# Side-chain swaps in an antibody Fv against a Rhodotorula CLASP domain protein

The target was a CLASP N-terminal domain-containing protein from an unclassified Rhodotorula.

Target sequence: MAVGPTLAVTATGVALADRPLDAILFDMRSKSEEIRLRAAHELSNYVLASSRTLSAEAFNKAYSEIHARCFALVNSSDLQDKLAGITAIDKLVDVLGNDMSRAIRLAASVQRAFPCPDPLVMTMAAKVFGKSPLF

Starting Fv, with the heavy chain (HC) and light chain (LC) each numbered sequentially: VH: EVQLQQSGAELVKPGASVKLSCKASGYTFTNYLMHWVKQRPGRGLEWIGRIYPFFNIIKYNEKFKSKATLTVDKPSSTAYMQLSSLTSEDSAVYYCARFDVDTGIGFDYWGQGTTLTVSS VL: QAVVTQESALTTSPGETVTLTCRSSTGAVTTSNFANWVQEKPDHLFTGLIGGTSNRAPGVPARFSGSLIGNKAALTITGAQTEDEAIYFCALLDGTHWVFGGGTKLTVL

Co-folded model of the target and the binder:
Amino acid sequence: MAVGPTLAVTATGVALADRPLDAILFDMRSKSEEIRLRAAHELSNYVLASSRTLSAEAFNKAYSEIHARCFALVNSSDLQDKLAGITAIDKLVDVLGNDMSRAIRLAASVQRAFPCPDPLVMTMAAKVFGKSPLF
Amino acid sequence: EVQLQQSGAELVKPGASVKLSCKASGYTFTNYLMHWVKQRPGRGLEWIGRIYPFFNIIKYNEKFKSKATLTVDKPSSTAYMQLSSLTSEDSAVYYCARFDVDTGIGFDYWGQGTTLTVSS
Amino acid sequence: QAVVTQESALTTSPGETVTLTCRSSTGAVTTSNFANWVQEKPDHLFTGLIGGTSNRAPGVPARFSGSLIGNKAALTITGAQTEDEAIYFCALLDGTHWVFGGGTKLTVL
């Protein structure tokens, strides 16, 4: 069952711990790889849940906010922010499929962050471009 | 002014290899994809492949996977395509074409073409 | 691999509206095929006209427009001019590969 970011559940054992987007994106900036990978998985689930439970109009608004937050991270002067942003975009590409309009916008967001001297950011960016049908 | 200047015509023997070049100017070379396209007389266009110069991300048409090798030289803003084991089927005009992903315009600027003649 | 089909030839007159079409063997053309239209004039002069179905390249006259009509990509020239006499290729994205059509020779008499 897809659950929105603010929905609480009963003691009868349905999922309890949907975190707000701010908390997820904060953890994506963690120096701990384990925390980053868990947060990246949570972001995927957050977007999938939103796409399944919201109207198309509400989801487009929520997605635009998520994309804007990721874009800001990619353009940050802080390297950990850049890594978080590109990792988030990598997950967005995975969950959004072949949506051509969103693929173009995601590629543009990553492309505008270059050049970047950090090898890890560069490796992740190459992974993101490799997933796009246009690259 | 965006320009793609391709190398001159080639006359080669069967079995040889040739390396065609495409020198870009008037834009940031690494920000755009470069595509290669084949045109034979009386035939349409065949897409050979593309390269993203900044990361050397390359995709080939499967028909050309064992025939063509795409490379770039970033300092000179030049794209290359090497064609190997040439036969008369490789006689064609070859184009480089810039591809703009960011604006969604696609194939926008084309080189003038390089004529390759494989003569037995 | 997909086969992309275009009219082999069309004839029009100056001032007329003409529409060229582009069909895929694998199904309906959608925005996911990222349709491109390219003009070839004599001596191998290629110019990109339209990409992403409907986005006009810089400097391309407004009389050129791209759209989806039915299950096909379409290039419409509203008010054709004699200099529009050329061969027009469409290209469709099929997965990660581009497929060009056979081209339409447009004659403007």
């Amino acid at each position: 069952m897809a659950v929105g970011p603010t929905l609480a559940v009963t003691a009868t054992g349905v999922a309890l711990a949907d975190r707000p987007l701010d908390a997820i994106l904060f953890d994506m900036r963690s120096k701990s790889e384990e925390i980053r990978l868990r947060a990246a998985h949570e972001l995927s689930n957050y977007v999938l849940a939103s796409s399944r439970t919201l109207s198309a109009e509400a989801f487009n608004k929520a997605y635009s906010e998520i994309h804007a937050r990721c874009f800001a991270l990619v353009n940050s002067s802080d390297l950990q922010d850049k890594l978080a942003g590109i990792t988030a975009i990598d997950k967005l590409v995975d969950v959004l499929g072949n949506d051509m309009s969103r693929a173009i916008r995601l590629a543009a967001s990553v492309q505008r962050a270059f050049p970047c001297p950090d090898p890890l950011v560069m490796t992740m960016a190459a992974k993101v471009f490799g997933k796009s049908p246009l690259f | 002014e965006v320009q793609l200047q391709q190398s001159g015509a080639e006359l080669v023997k069967p079995g040889a290899s040739v390396k065609l070049s495409c020198k870009a100017s008037g834009y940031t070379f690494t920000n755009y994809l470069m595509h290669w396209v084949k045109q034979r007389p009386g035939r349409g266009l065949e897409w050979i492949g593309r390269i993203y110069p900044f990361f050397n991300i390359i995709k080939y048409n499967e028909k050309f996977k064992s025939k063509a090798t795409l490379t770039v030289d970033k300092p000179s803003s030049t794209a290359y395509m090497q064609l190997s084991s040439l036969t008369s089927e490789d006689s064609a005009v070859y184009y480089c074409a810039r591809f703009d992903v960011d604006t969604g315009i696609g194939f926008d600027y084309w080189g003038q073409g390089t004529t390759l003649t494989v003569s037995s | 691999q997909a086969v992309v089909t275009q009219e082999s030839a069309l004839t029009t007159s100056p001032g007329e509206t003409v529409t060229l079409t582009c069909r895929s063997s694998t199904g309906a053309v959608t925005t996911s095929n990222f349709a491109n239209w390219v003009q070839e004039k004599p001596d191998h002069l290629f110019t990109g006209l339209i990409g992403g179905t409907s986005n006009r390249a810089p400097g391309v006259p407004a009389r050129f427009s791209g759209s989806l009509i039915g299950n096909k990509a379409a290039l419409t020239i509203t008010g054709a001019q004699t200099e529009d006499e050329a061969i027009y290729f469409c290209a469709l994205l099929d997965g990660t590969h581009w497929v060009f059509g056979g081209g339409t020779k447009l004659t403007v008499l």

All structures and outcomes here were predicted by a model, and none has been tested experimentally.

## CDR-H2 and the target's tail

The first variant swapped R to Y at position 50 of the HC, and it underperformed the starting design in silico. HC R50 had hydrogen-bonded to the backbone of the target's tail at P133, L134 and F135, while lying against L134 and F135. Tyrosine lacks arginine's charge and its fan of hydrogen-bond donors, which may explain the result, though the variant could not be placed reliably on the target. The starting design remained the template for further swaps.

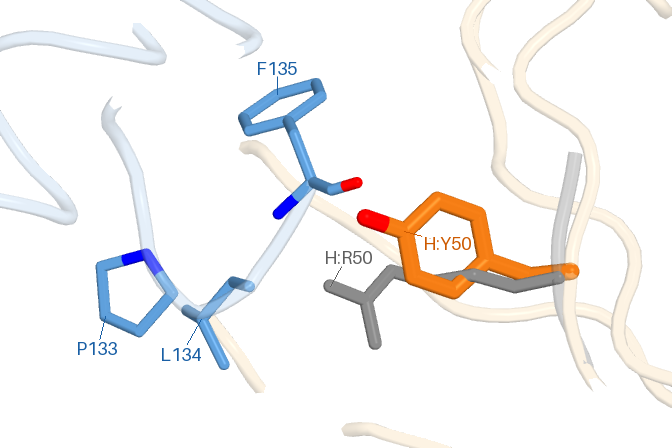
HC R to Y at position 50, with the variant laid onto the earlier design's pose, shows the old side chain in gray, the new in orange and target P133, L134 and F135 in blue. Dashes in these pictures mark polar contacts in a single prediction; some don't hold up in repeat predictions, and the text doesn't count them.

## CDR-H1 and the helix around Q111

Swapping N to G at HC position 31 was computed to be favorable. The asparagine had hydrogen-bonded through its backbone to target Q111, which the glycine only grazed. Elsewhere, HC Y52 gained a hydrogen bond to Q111 and HC I105 met target L134, while HC F54 left target P115. The benefit probably came from this resettling of the loops. The variant became the template.

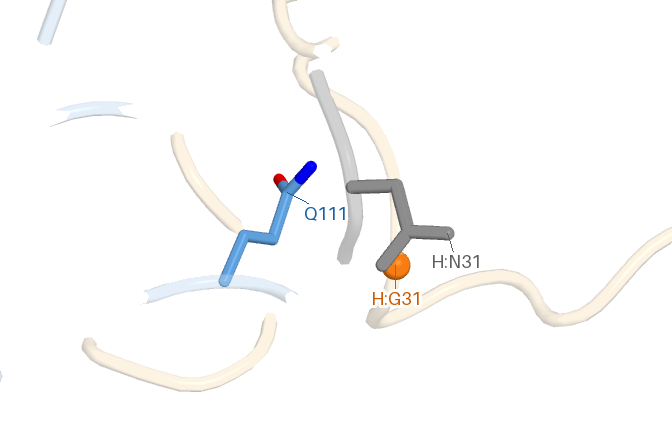
HC N to G at position 31 is shown beside target Q111.

Next door, Y to I at HC position 32 underperformed in silico and was dropped. The tyrosine had only brushed target Q111, and isoleucine made no lasting contact. HC V101 took over from HC I105 against target L134. These small shifts did not clearly explain the setback.

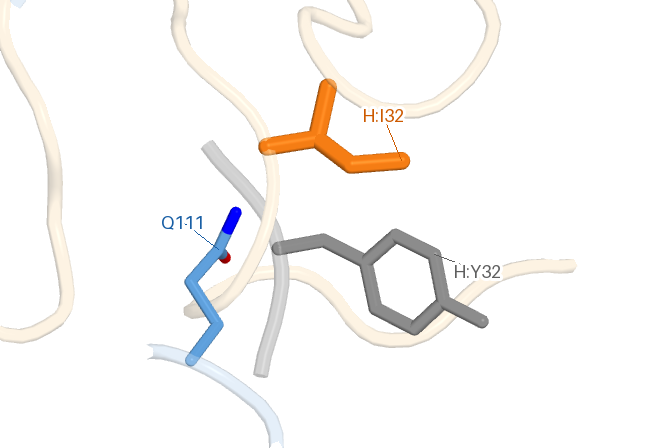
HC Y to I at position 32 is shown beside target Q111.

## CDR-H2 and the hydrophobic patch

A variant with Y to F at HC position 52 was computed to be unfavorable, leaving the template unchanged. Phenylalanine still rested on target F129 and F135 but, lacking the hydroxyl, lost both the hydrogen bond and the packing with target Q111. HC F54 regained target P115, while HC V101 and I105 lost target A108 and L134, respectively. The hydroxyl seemed to tie this ring to the helix.

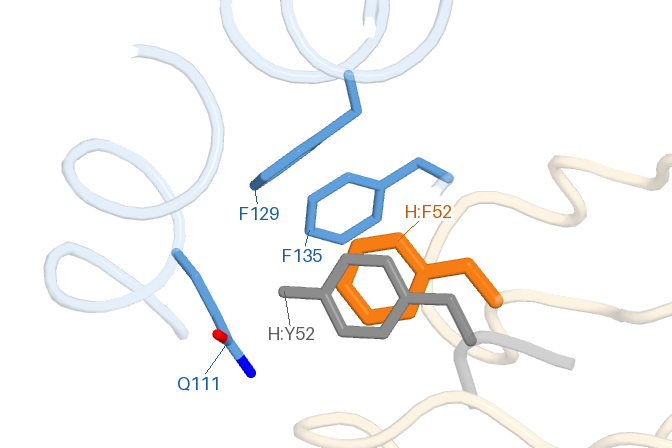
HC Y to F at position 52 is shown with target Q111, F129 and F135.

With F to L at HC position 54, the design outperformed the template in silico by a wide margin. Phenylalanine had lain against target F114 and M122, whereas leucine sat against F114 and P115. New contacts also appeared: the HC G31 backbone hydrogen-bonded to target R112, HC I57 reached target G130, and HC K59 bonded to the G130 backbone. The smaller, still hydrophobic side chain plausibly let the loop seat more closely. This swap was carried forward.

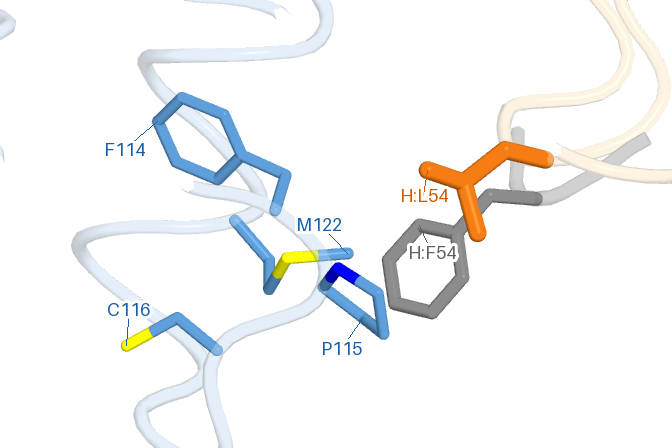
HC F to L at position 54 is shown with target F114, P115, C116 and M122.

The neighboring swap, F to M at HC position 55, underperformed in silico. The ring had spanned target F114, M122, A125, A126 and F129, but methionine let go of F114 and A125. The recently gained contacts of HC G31, L54 and I57 also disappeared, despite new ones from HC T103, LC F34 and LC W98. A broad, rigid ring apparently filled this patch better than a flexible chain, and the template kept F55.

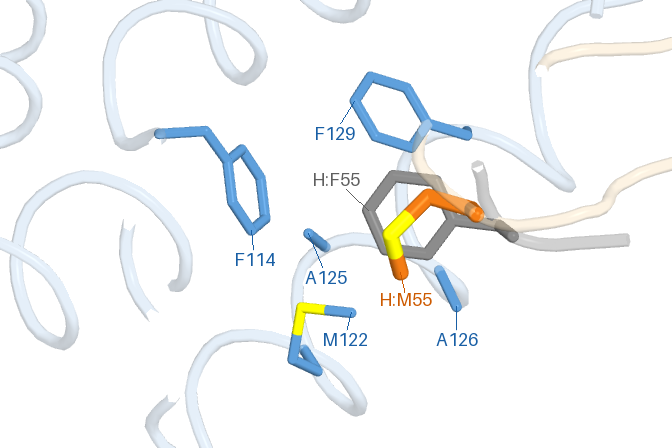
HC F to M at position 55 is shown with target F114, M122, A125, A126 and F129.

## The rim of the HC site

Changing G to K at HC position 31 made no appreciable difference in silico, so glycine stayed. The residue's backbone hydrogen bond moved from target R112 to Q111. Main-chain contact is available to either residue, which may be why even a long, charged side chain was tolerated.

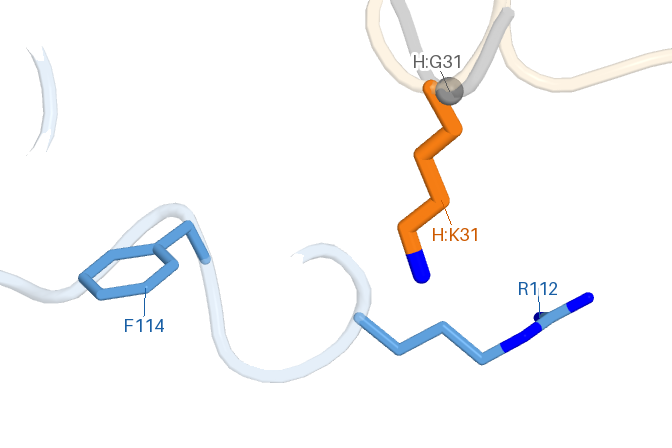
HC G to K at position 31 is shown with target R112 and F114.

K to S at HC position 59 was computed to be neutral and was not adopted. Lysine had hydrogen-bonded to the backbone of target G130 and F135, while the short serine made no persistent contact. Such bonds from a flexible side chain may gain little over bonds to water.

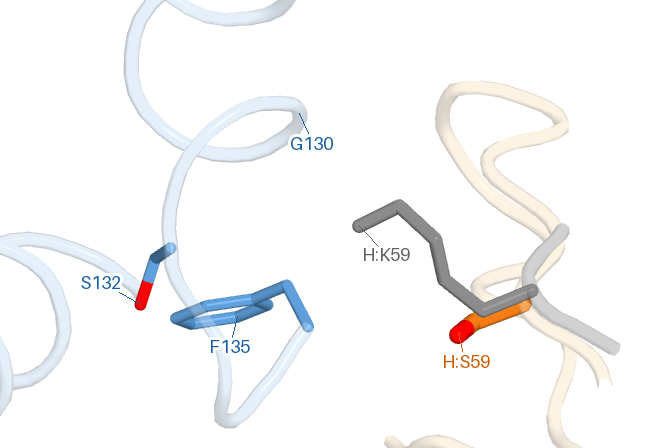
HC K to S at position 59 is shown with target G130, S132 and F135.

## Between Q111 and the target's aromatic rings

On the template that now carried HC L54, Y to F at HC position 52 was again computed to be unfavorable and was set aside. Contact with target F129 and F135 survived, and contact with Q111 vanished. With nothing else shifting this time, the result pointed more directly to the hydroxyl.

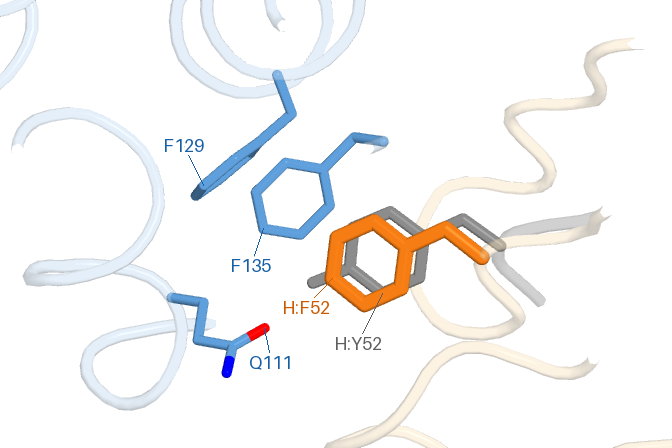
HC Y to F at position 52 is shown with target Q111, F129 and F135.

The variant with Y to I at HC position 52 underperformed heavily in silico, and tyrosine was retained. Isoleucine offered neither a hydroxyl for target Q111 nor a flat ring for F129 and F135. The model found no trustworthy binding geometry, so the contacts could not be compared, but the larger penalty suggested that the ring mattered too.

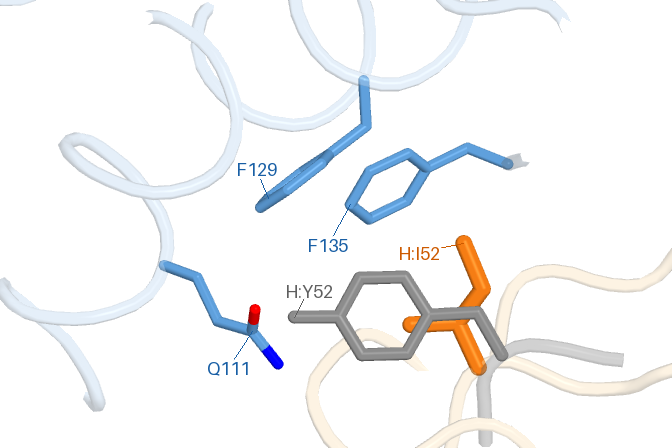
HC Y to I at position 52 is shown with target Q111, F129 and F135.

## CDR-L2 and CDR-H3

In the LC, G to N at position 52 performed on a par with the template in silico and was not kept. Glycine had made no regular contact, whereas asparagine hydrogen-bonded to target R105. An extra bond at the edge may merely have repaid the cost of displacing water.

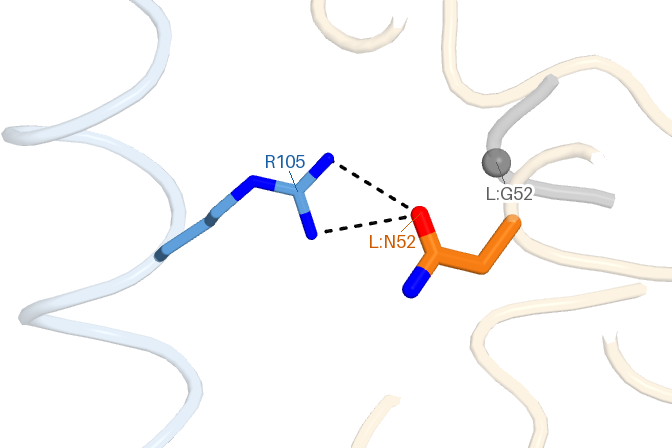
LC G to N at position 52 is shown beside target R105.

Swapping F to M at HC position 99 outperformed the template in silico. The ring had pressed on target L134, which methionine scarcely reached. HC L33 now met L134, the HC T103 backbone hydrogen-bonded to target R105, and LC F34 lost L134 but gained target S101. A slimmer, more pliable residue perhaps gave the surrounding loops room to settle. This variant became the template.

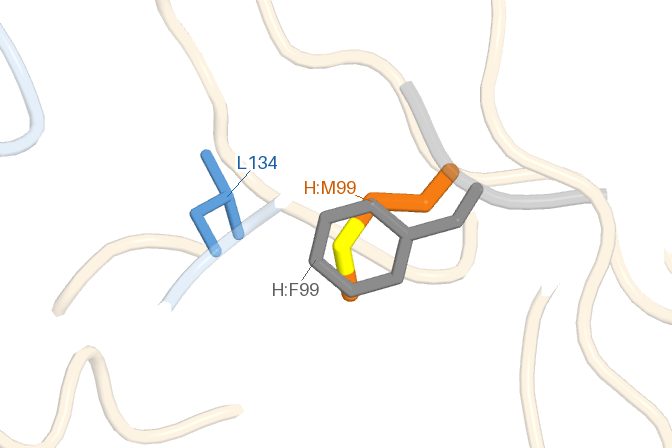
HC F to M at position 99 is shown beside target L134.

## Polar contacts along the helix and tail

Y to N at HC position 32 was computed to be about neutral, so the template stood. The tyrosine by now rested on target R112, and asparagine gave that up. HC G31 lost its bond to R112, and HC L33 and Y52 lost packing on target L134 and Q111. Meanwhile HC I57, K59 and V101 gained target A126, F135 and A107, respectively, possibly offsetting the losses.

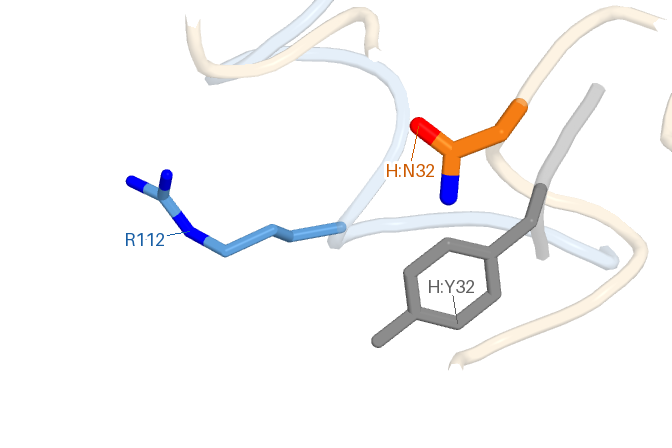
HC Y to N at position 32 is shown beside target R112.

R to Q at HC position 50 was computed to be strongly unfavorable and was discarded. Of arginine's bonding and packing along target P133, L134 and F135, glutamine kept only a hydrogen bond to the L134 backbone. HC G31 and Y32 also lost their contacts in the target's Q111–R112 stretch. As with tyrosine, a neutral side chain seemed unable to replace arginine's hold on the tail.

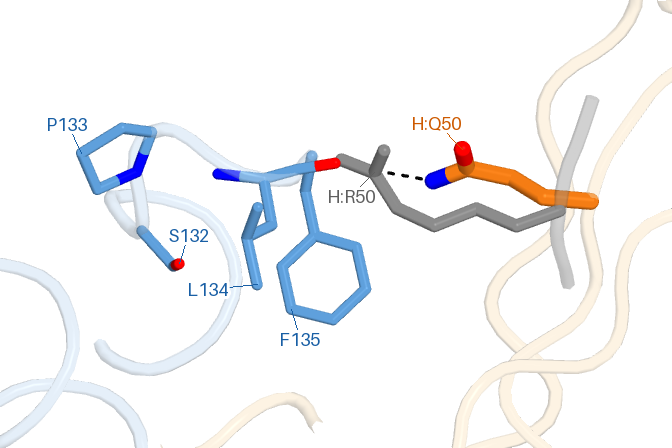
HC R to Q at position 50 is shown with target S132, P133, L134 and F135.

N to R at LC position 55 left performance in silico essentially unchanged, and asparagine stayed. It had been in marginal contact with target R105, and arginine found no steady partner, suggesting that this position lay outside the working interface.

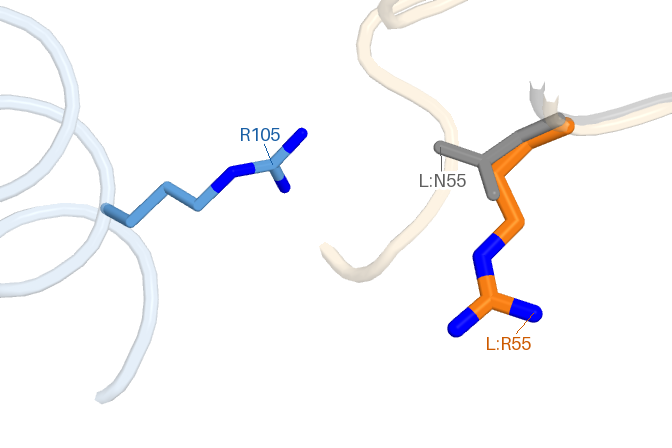
LC N to R at position 55 is shown beside target R105.

## What the target wants from a binder

The best design carried three HC swaps: N to G at position 31, F to L at position 54 and F to M at position 99. It far outperformed the starting design in silico, with a confidently predicted interface.

Its sequence was: VH: EVQLQQSGAELVKPGASVKLSCKASGYTFTGYLMHWVKQRPGRGLEWIGRIYPLFNIIKYNEKFKSKATLTVDKPSSTAYMQLSSLTSEDSAVYYCARMDVDTGIGFDYWGQGTTLTVSS VL: QAVVTQESALTTSPGETVTLTCRSSTGAVTTSNFANWVQEKPDHLFTGLIGGTSNRAPGVPARFSGSLIGNKAALTITGAQTEDEAIYFCALLDGTHWVFGGGTKLTVL

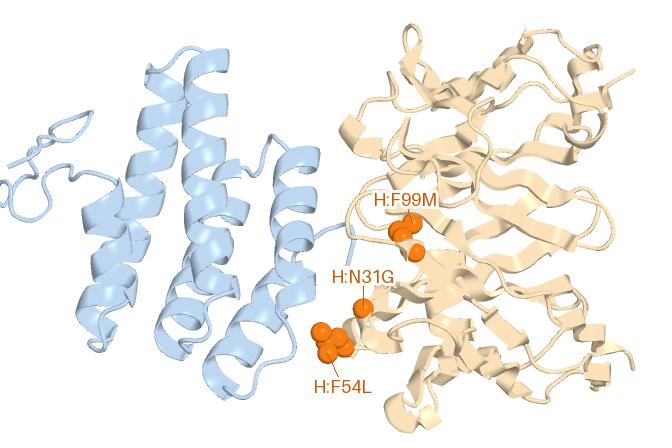
The whole final complex is shown with the target in pale blue, the binder in pale orange and the side chains that differ from the start as orange spheres.

The predictions favored CDR-H2 as the core of the interface, with arginine at HC 50 to grip the backbone of the target's tail. HC 52 called for tyrosine, its hydroxyl on target Q111 and its ring against F129 and F135. HC 55 called for a broad aromatic ring across the target's hydrophobic patch from F114 to F129. HC D102 paired with target R112, though it was never varied.

Around that core, the predictions favored less bulk: leucine at HC 54, methionine at HC 99, and glycine at HC 31, where lysine did about as well. They argued against replacing HC R50 with a neutral residue, removing the hydroxyl or ring of HC Y52, trading HC F55 for methionine, or putting isoleucine at HC 32. Adding or removing rim hydrogen bonds, as at LC 52 and HC 59, made little predicted difference.